# Side-chain swaps in a nanobody against a DUF3848 protein

The surface covered by the nanobody was a mostly helical patch on a DUF3848 domain-containing protein from Eubacteriales. It offered aromatic and aliphatic side chains for packing, together with amides and charged groups.

Target sequence: MTNEEMMRQLYERMAAEQQKYKAWLLEQPPNVILDNACKYTVREDIVMEMEVLKLTDAQAAALLRSRTPLADVYRAWEQAETHHMDDVRDVIEARADTVIQAEKEKGQREER

Starting nanobody (VHH): EVQLVESGGGLVQAGGSLRLSCVASGITISNDYMAWYRQPPGNERDWVATIGGGSTFYADSVKGRFTVSRDNAKNTLYLQMNSLEPEDTATYYCWDADNVIWGQGTLVTVSS

This is the structural model for those sequences.
């Protein structure tokens, strides 16, 4: 099996996996859908990245050993440290600082 | 090697009770969203119950009669079915939403 054939098969398997996950999720009560919204989005991003990602023959073959490579990659992502909450904090603080600065400028204009 | 195996099905009279088990191997299910589905003869697979995020959820047709639970030490999902009706006759399937896998099913027949 060529690298191109392995990469295509891997993408198709992950896309099918995601369709099964989506179908289950759409049958759930709204609270379950909301609780899993982040997971759904990350799984979509993994599938999307597989369209452009270049893996070696060994890497592609290793992932193809699994019937559920998308679930496997997601669990690895879940265990990886991310900077998401740092970014959230930074945006909150930056927005607050923007508002504070705008109010200072308005106040200075009104005193003049 | 990753699999879910259901058991506990059988023939029971209306008004009776059964407890279904779903034993997971090759994965740990303790933090997963897990579900029970059923497929009545000649019909589509219907959602029954979900456990995850510290909560349980039930289809209207089984509320108050069925209870989903899990035993993390045994890596096992349960469905306690009480006050069984002939309409509960189906093959019952275990589903792991996090790993996107089905069990093979266990048949429950409720006689009137």
């Amino acid at each position: 099996m060529t690298n191109e054939e392995m990469m295509r098969q891997l993408y198709e398997r992950m896309a099918a996996e995601q369709q099964k996950y989506k179908a289950w999720l759409l049958e759930q009560p709204p609270n379950v859908i909301l609780d899993n919204a982040c997971k759904y989005t990350v799984r979509e991003d993994i599938v999307m990245e597989m369209e452009v990602l270049k893996l070696t023959d060994a890497q592609a073959a290793a992932l193809l050993r699994s019937r559920t490579p998308l679930a496997d990659v997601y669990r690895a992502w879940e265990q990886a440290e991310t900077h998401h909450m740092d970014d959230v904090r930074d945006v909150i603080e930056a927005r607050a600082d923007t508002v504070i600065q705008a109010e200072k400028e308005k106040g200075q204009r009104e005193e003049r | 090697e990753v699999q879910l195996v259901e058991s506990g099905g059988g023939l029971v009279q209306a008004g009776g009770s059964l407890r279904l088990s779903c034993v997971a191997s090759g994965i740990t299910i303790s933090n997963d969203y897990m579900a029970w589905y059923r497929q009545p003869p000649g019909n589509e697979r219907d959602w029954v119950a979900t456990i995850g995020g510290g909560s349980t959820f039930y289809a209207d047709s089984v509320k108050g009669r069925f209870t989903v639970s899990r035993d993390n030490a045994k890596n096992t999902l349960y469905l306690q079915m009480n006050s069984l009706e002939p309409e509960d006759t189906a093959t019952y399937y275990c589903w792991d939403a996090d790993n996107v896998i089905w069990g093979q099913g266990t048949l429950v027949t409720v006689s009137s």

The structures and the effect of every swap were computed predictions, not measurements. Residues are numbered sequentially along each chain, without an antibody scheme.

In the starting model, the binder's Tyr33, Tyr37, Trp95 and Ala97 gathered around target Trp24. Binder Trp47, Thr50 and Phe57 met the target's Gln28, Pro29 and Val32, while binder Asp32 and Asp98 formed salt bridges with target Arg75 and Lys39, respectively. Each variant was made from, and compared with, the current lead, initially this design.

## Y33L and T50S

Pairing Y33L in CDR1 with T50S in CDR2 was predicted to be strongly deleterious. Tyr33 had rested against target Trp24, Val32 and Asn36 and hydrogen-bonded to Asp35, while Thr50 had bonded to target Gln28. Leucine lacks the ring and hydroxyl, and serine lacks threonine's methyl. The variant could not be placed reliably, leaving its contacts unknown.

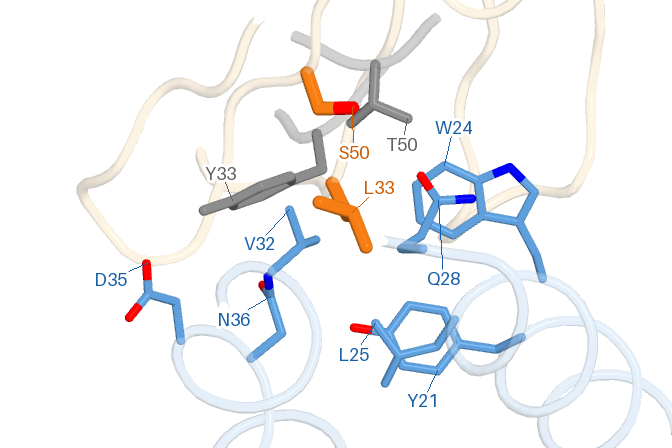
Y33L and T50S near target Trp24, Gln28 and Asp35, with old side chains gray, new ones orange and target residues blue. Throughout, dashed lines are the polar contacts of just the one model drawn; the text counts only contacts that most of the models share.

## D32Y and Y33Q

The CDR1 swaps D32Y and Y33Q underperformed badly in silico. They removed both the charge that had paired with target Arg75 and a ring that had lain against target Trp24. Either loss could explain why no dependable complex emerged.

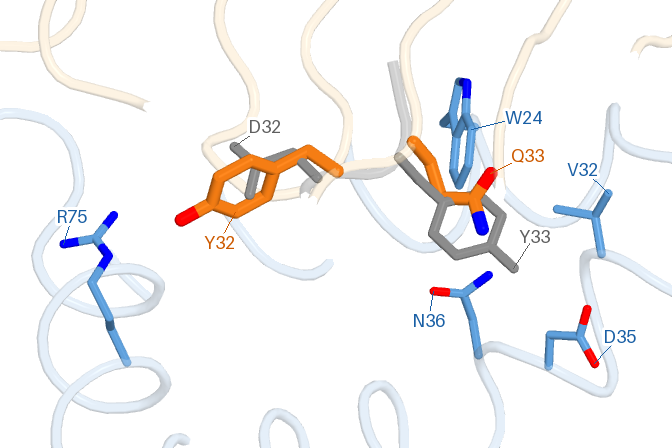
D32Y and Y33Q with target Trp24, Asp35 and Arg75.

## T50D

With T50D alone, the nanobody was predicted to bind far worse. Threonine's hydrogen bond to target Gln28 had no identifiable successor, because the new placement was uncertain. Aspartate is charged and cannot normally donate a side-chain hydrogen bond, so it may have been a poor substitute for a neutral hydroxyl.

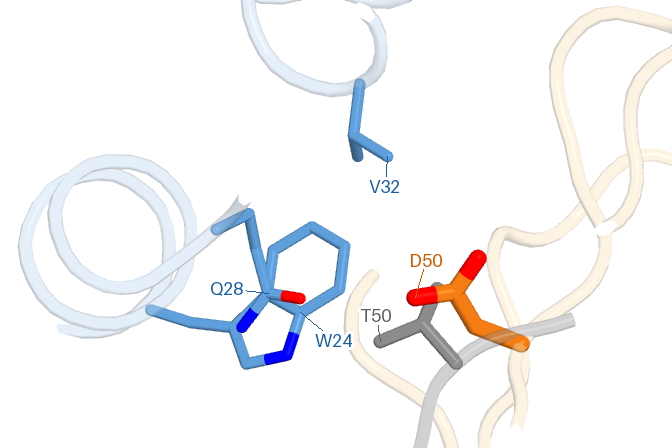
T50D beside target Trp24, Gln28 and Val32.

## W95F and N99E

In CDR3, W95F with N99E was predicted to be severely damaging. Trp95 had leaned on target Lys20 and Trp24, and Asn99 had hydrogen-bonded to target Arg75. Phenylalanine offers less packing surface, and although glutamate could in principle pair with arginine, no trustworthy model showed it doing so.

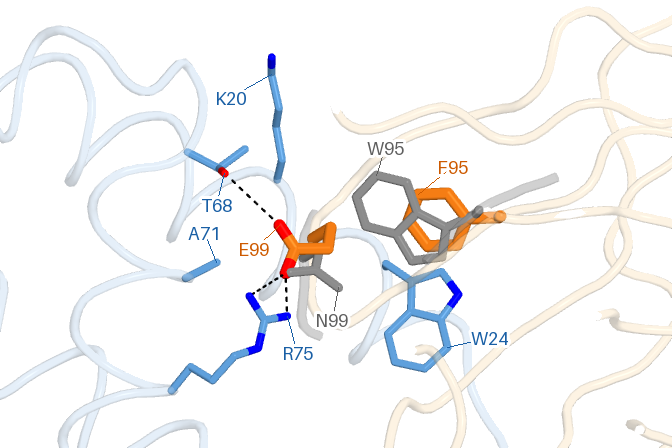
W95F and N99E with target Lys20, Trp24 and Arg75.

## Y33L and A35S

The variant carrying Y33L and A35S greatly underperformed in silico. Ala35, also in CDR1, had only grazed target Trp24, whereas Tyr33 had packed against it. Loss of the ring was a plausible cause, but the binding geometry was unresolved and serine's share was unknown.

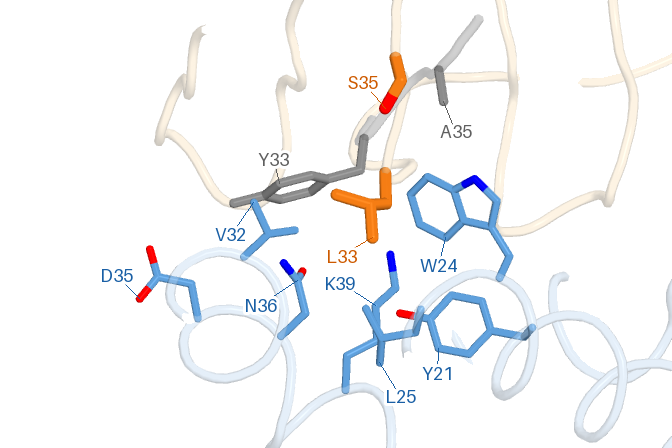
Y33L and A35S near target Trp24, Val32 and Asn36.

## Y33I and N99L

Much worse binding was predicted for Y33I with N99L. These aliphatic side chains could not reproduce the hydrogen bonds to target Asp35 and Arg75, and branched isoleucine lacks tyrosine's flat face. No clear arrangement emerged to separate the two effects.

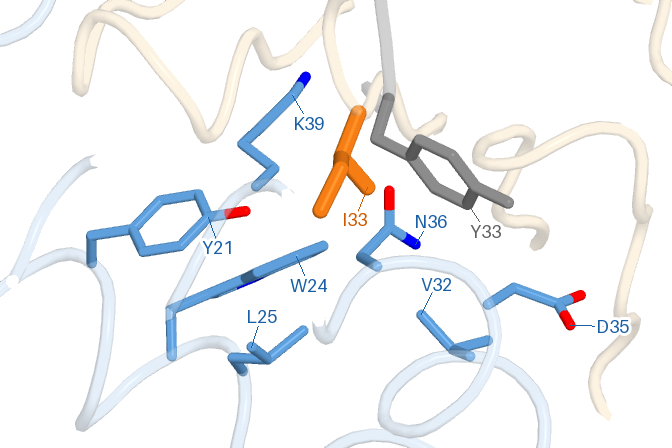
Y33I among target Trp24, Val32, Asp35 and Asn36.

## D98N

The single CDR3 swap D98N was predicted to be deleterious. Asp98 had formed a salt bridge with target Lys39, but Asn98 merely brushed that lysine and Ala71. Binder Val100 also lost its packing against target Glu17. Because asparagine nearly matches aspartate in shape, the result suggested that the negative charge itself mattered.

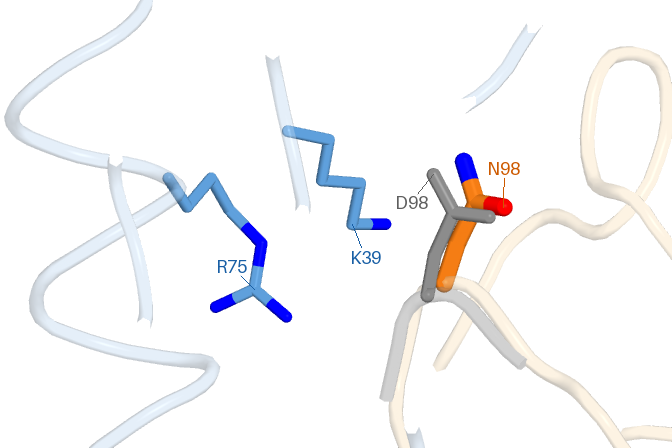
D98N with target Lys39 and Arg75.

## F57L and W95Y

Together, F57L in CDR2 and W95Y were predicted to be highly damaging. Phe57 had covered target Pro29 and Val32, and Trp95 had met target Lys20 and Trp24. Both replacements were smaller and may have loosened the fit, although the model was too uncertain to show this.

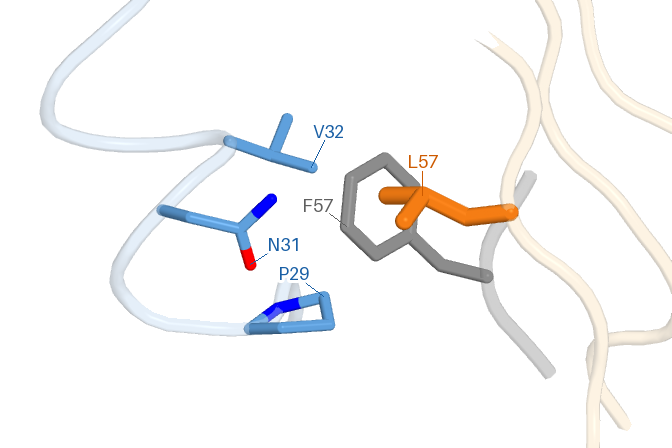
F57L beside target Pro29, Asn31 and Val32.

## A35Y and F57D

Combining A35Y with F57D gave a variant that underperformed by a wide margin in silico. Tyrosine may have crowded target Trp24, which alanine had just reached, while aspartate replaced a ring on target Pro29 and Val32 with a charge. No reliable complex was obtained, and the starting design remained the current lead.

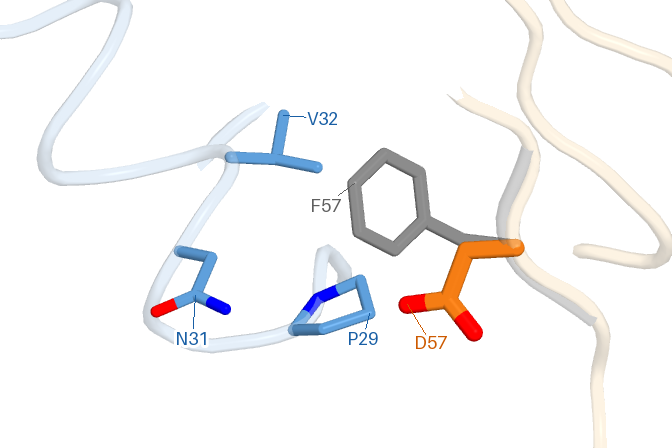
F57D near target Pro29, Asn31 and Val32, with the variant laid onto the earlier design's pose.

## D32W and I101L

D32W with the CDR3 swap I101L was predicted to bind much worse. Tryptophan could not preserve Asp32's salt bridge to target Arg75, whereas Ile101 had only skimmed target Thr68. The lost charge was therefore the likelier cause, though the new contacts could not be assigned.

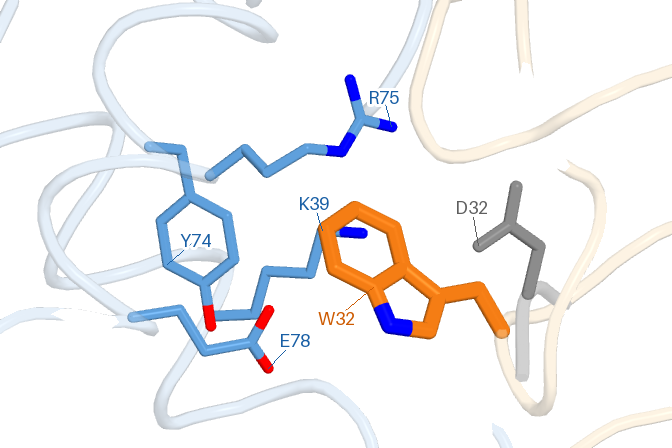
D32W with target Lys39, Tyr74, Arg75 and Glu78.

## A35T

A35T outperformed the starting design in silico and became the current lead. Where alanine had made glancing contact with target Trp24, threonine both packed against it and formed a hydrogen bond. Its methyl and hydroxyl apparently filled a small space while giving the tryptophan a polar partner.

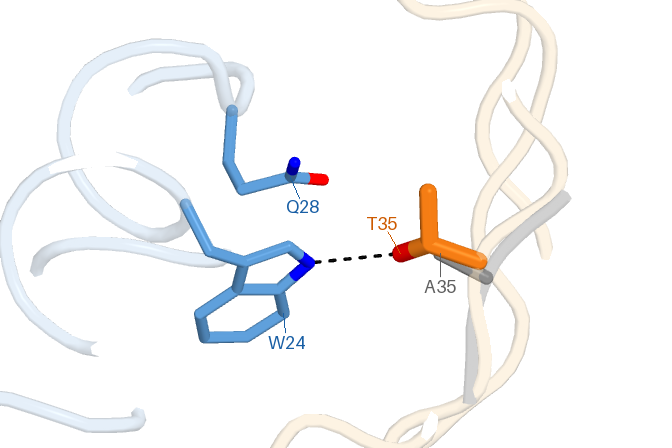
A35T beside target Trp24 and Gln28.

## Y33W and F57D

Adding Y33W and F57D was predicted to be beneficial, and both joined Thr35 in the current lead. Trp33 retained tyrosine's packing against target Trp24, Val32 and Asn36 and extended it to Asp35. Asp57 still lay against target Pro29 and Val32 and gained a hydrogen bond to Asn31.

The larger ring, the new bond or both could have helped. Since Asp57 was accommodated here, Tyr35 became the likelier problem in the earlier A35Y and F57D variant.

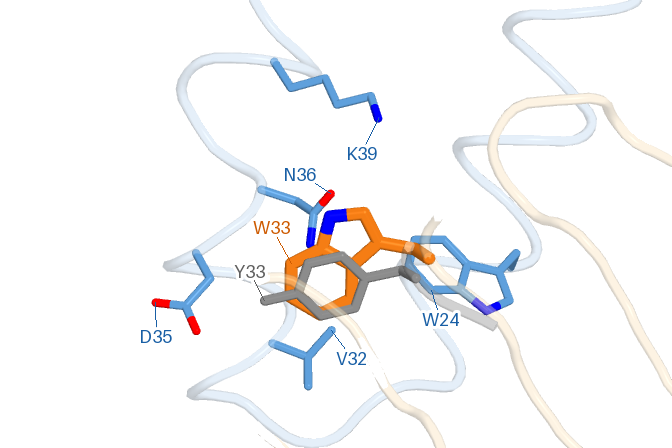
Y33W among target Trp24, Val32, Asp35 and Asn36.

## W33L and D57F

W33L with the reversion D57F was predicted to be strongly deleterious. Leu33 touched target Tyr21, Trp24 and Asn36 but no longer packed against Val32 or Asp35. Phe57 lay on target Asn31, Val32 and Asp35, away from Pro29. Despite new hydrogen bonds elsewhere, those from binder Thr35 to target Trp24 and binder Tyr37 to target Glu27 disappeared. Phe57 had served in earlier leads, so leucine probably drove this rearrangement.

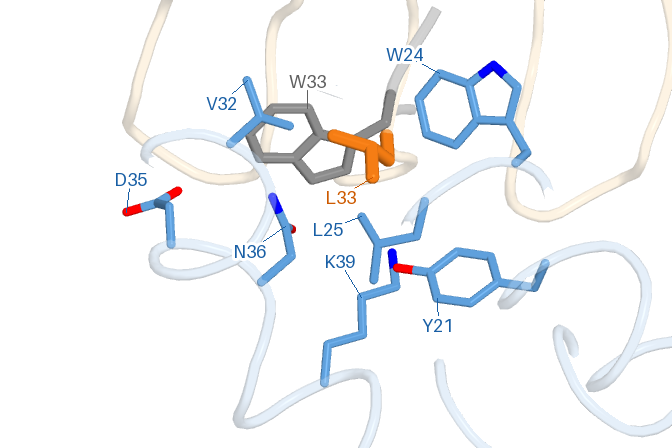
W33L near target Tyr21, Trp24, Val32 and Asn36.

## T35K and D98P

The swaps T35K and D98P sharply underperformed the current lead in silico. Long, charged lysine replaced the threonine bonded to target Trp24, while proline removed the charge facing target Lys39 and restricted the CDR3 backbone. Either might have accounted for the lack of a well-defined complex.

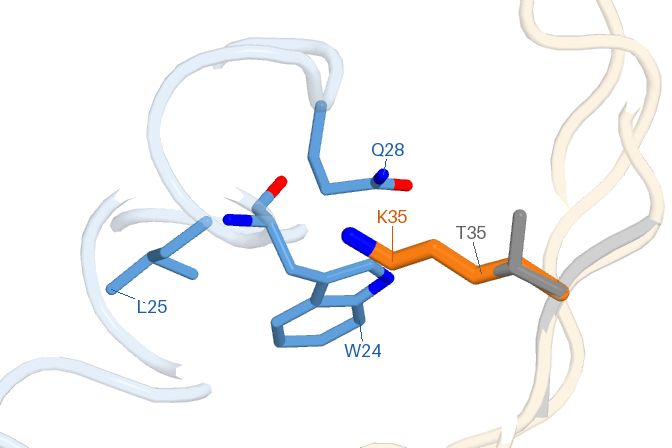
T35K near target Trp24, Leu25 and Gln28, with the variant superimposed on the earlier design's pose.

## T35I

On its own, T35I was predicted to be very damaging. Isoleucine packed against target Trp24 but lacked the hydroxyl to bond with it. Nearby framework contacts suffered too: binder Tyr37 lost its hold on target Glu27, and binder Trp47 its hydrogen bond to target Gln28. Position 35 thus seemed to reward small size and polarity over hydrophobic bulk.

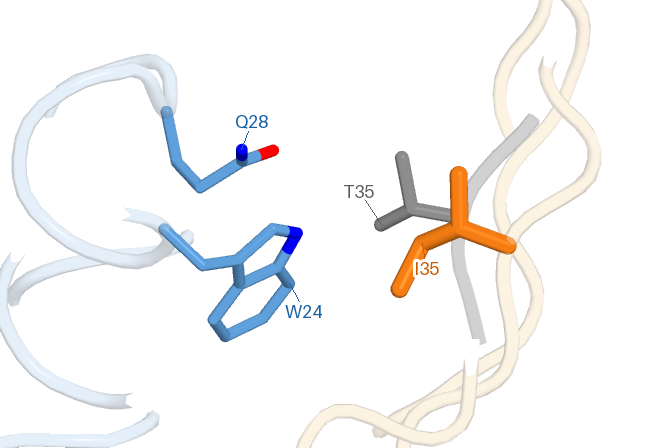
T35I beside target Trp24 and Gln28.

## W95D

The W95D variant was predicted to bind worse. The binder's broad indole had packed against target Trp24, which the short aspartate scarcely reached. At target Gln28, binder Tyr37 gained a hydrogen bond while binder Trp47 lost its packing. Reduced cover over the target's tryptophan was the simplest explanation.

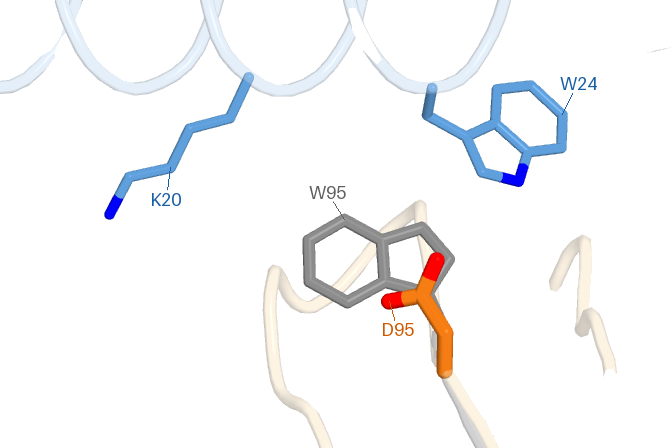
W95D with target Lys20 and Trp24.

## N99L and V100T

The neighboring CDR3 swaps N99L and V100T were predicted to be advantageous and were kept. Leu99, like Asn99 in the current lead, made only marginal contact, whereas Thr100 preserved valine's packing against target Lys20 and added Tyr21. Binder Ile27 now packed against target Arg75, and backbone hydrogen bonds linked binder Thr28 to that arginine and binder Asp98 to target Arg43. The gain may have come partly from resettled loops, and neither swap could be credited alone.

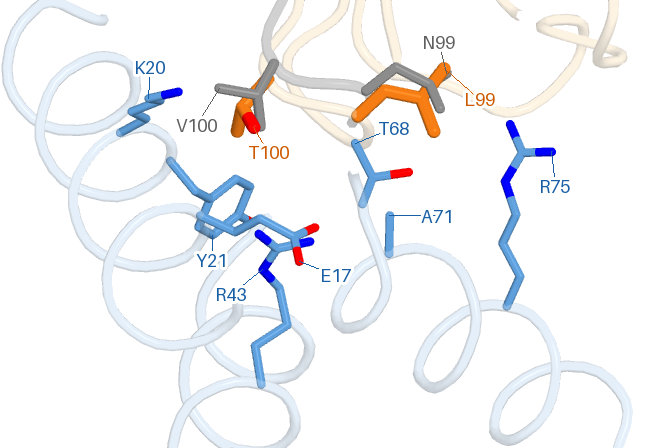
N99L and V100T with target Lys20, Tyr21, Thr68, Ala71 and Arg75.

## Y33W, A35T, F57D, N99L and V100T together

The best design carried these five swaps and was predicted to bind far better than the start, with a confidently modelled interface.

Final sequence: EVQLVESGGGLVQAGGSLRLSCVASGITISNDWMTWYRQPPGNERDWVATIGGGSTDYADSVKGRFTVSRDNAKNTLYLQMNSLEPEDTATYYCWDADLTIWGQGTLVTVSS

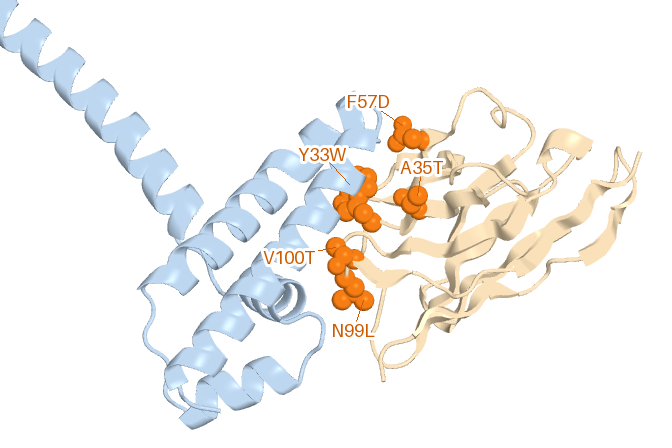
The whole final complex, with the target pale blue, the binder pale orange and side chains that differ from the start as orange spheres.

The predictions favored a binder that enclosed target Trp24. This called for a large aromatic at binder position 33, a small hydrogen-bonding threonine at 35 and tryptophan at 95, supported by Tyr37 and Ala97. Beside this core, they favored neutral Thr50 facing target Gln28 and accommodated Asp57 next to target Asn31, with Leu99 and Thr100 as a pair in CDR3. An acidic side chain was preferred at binder position 98, opposite target Lys39, and probably at 32, opposite target Arg75.

On the same computed evidence, the binder changes to avoid were bulk at 35, aspartate at 50 or 95 and loss of charge at 98. Nonaromatic residues at 33, smaller rings at 95 and aromatics at 32 also fared poorly, though they were tried only alongside other swaps.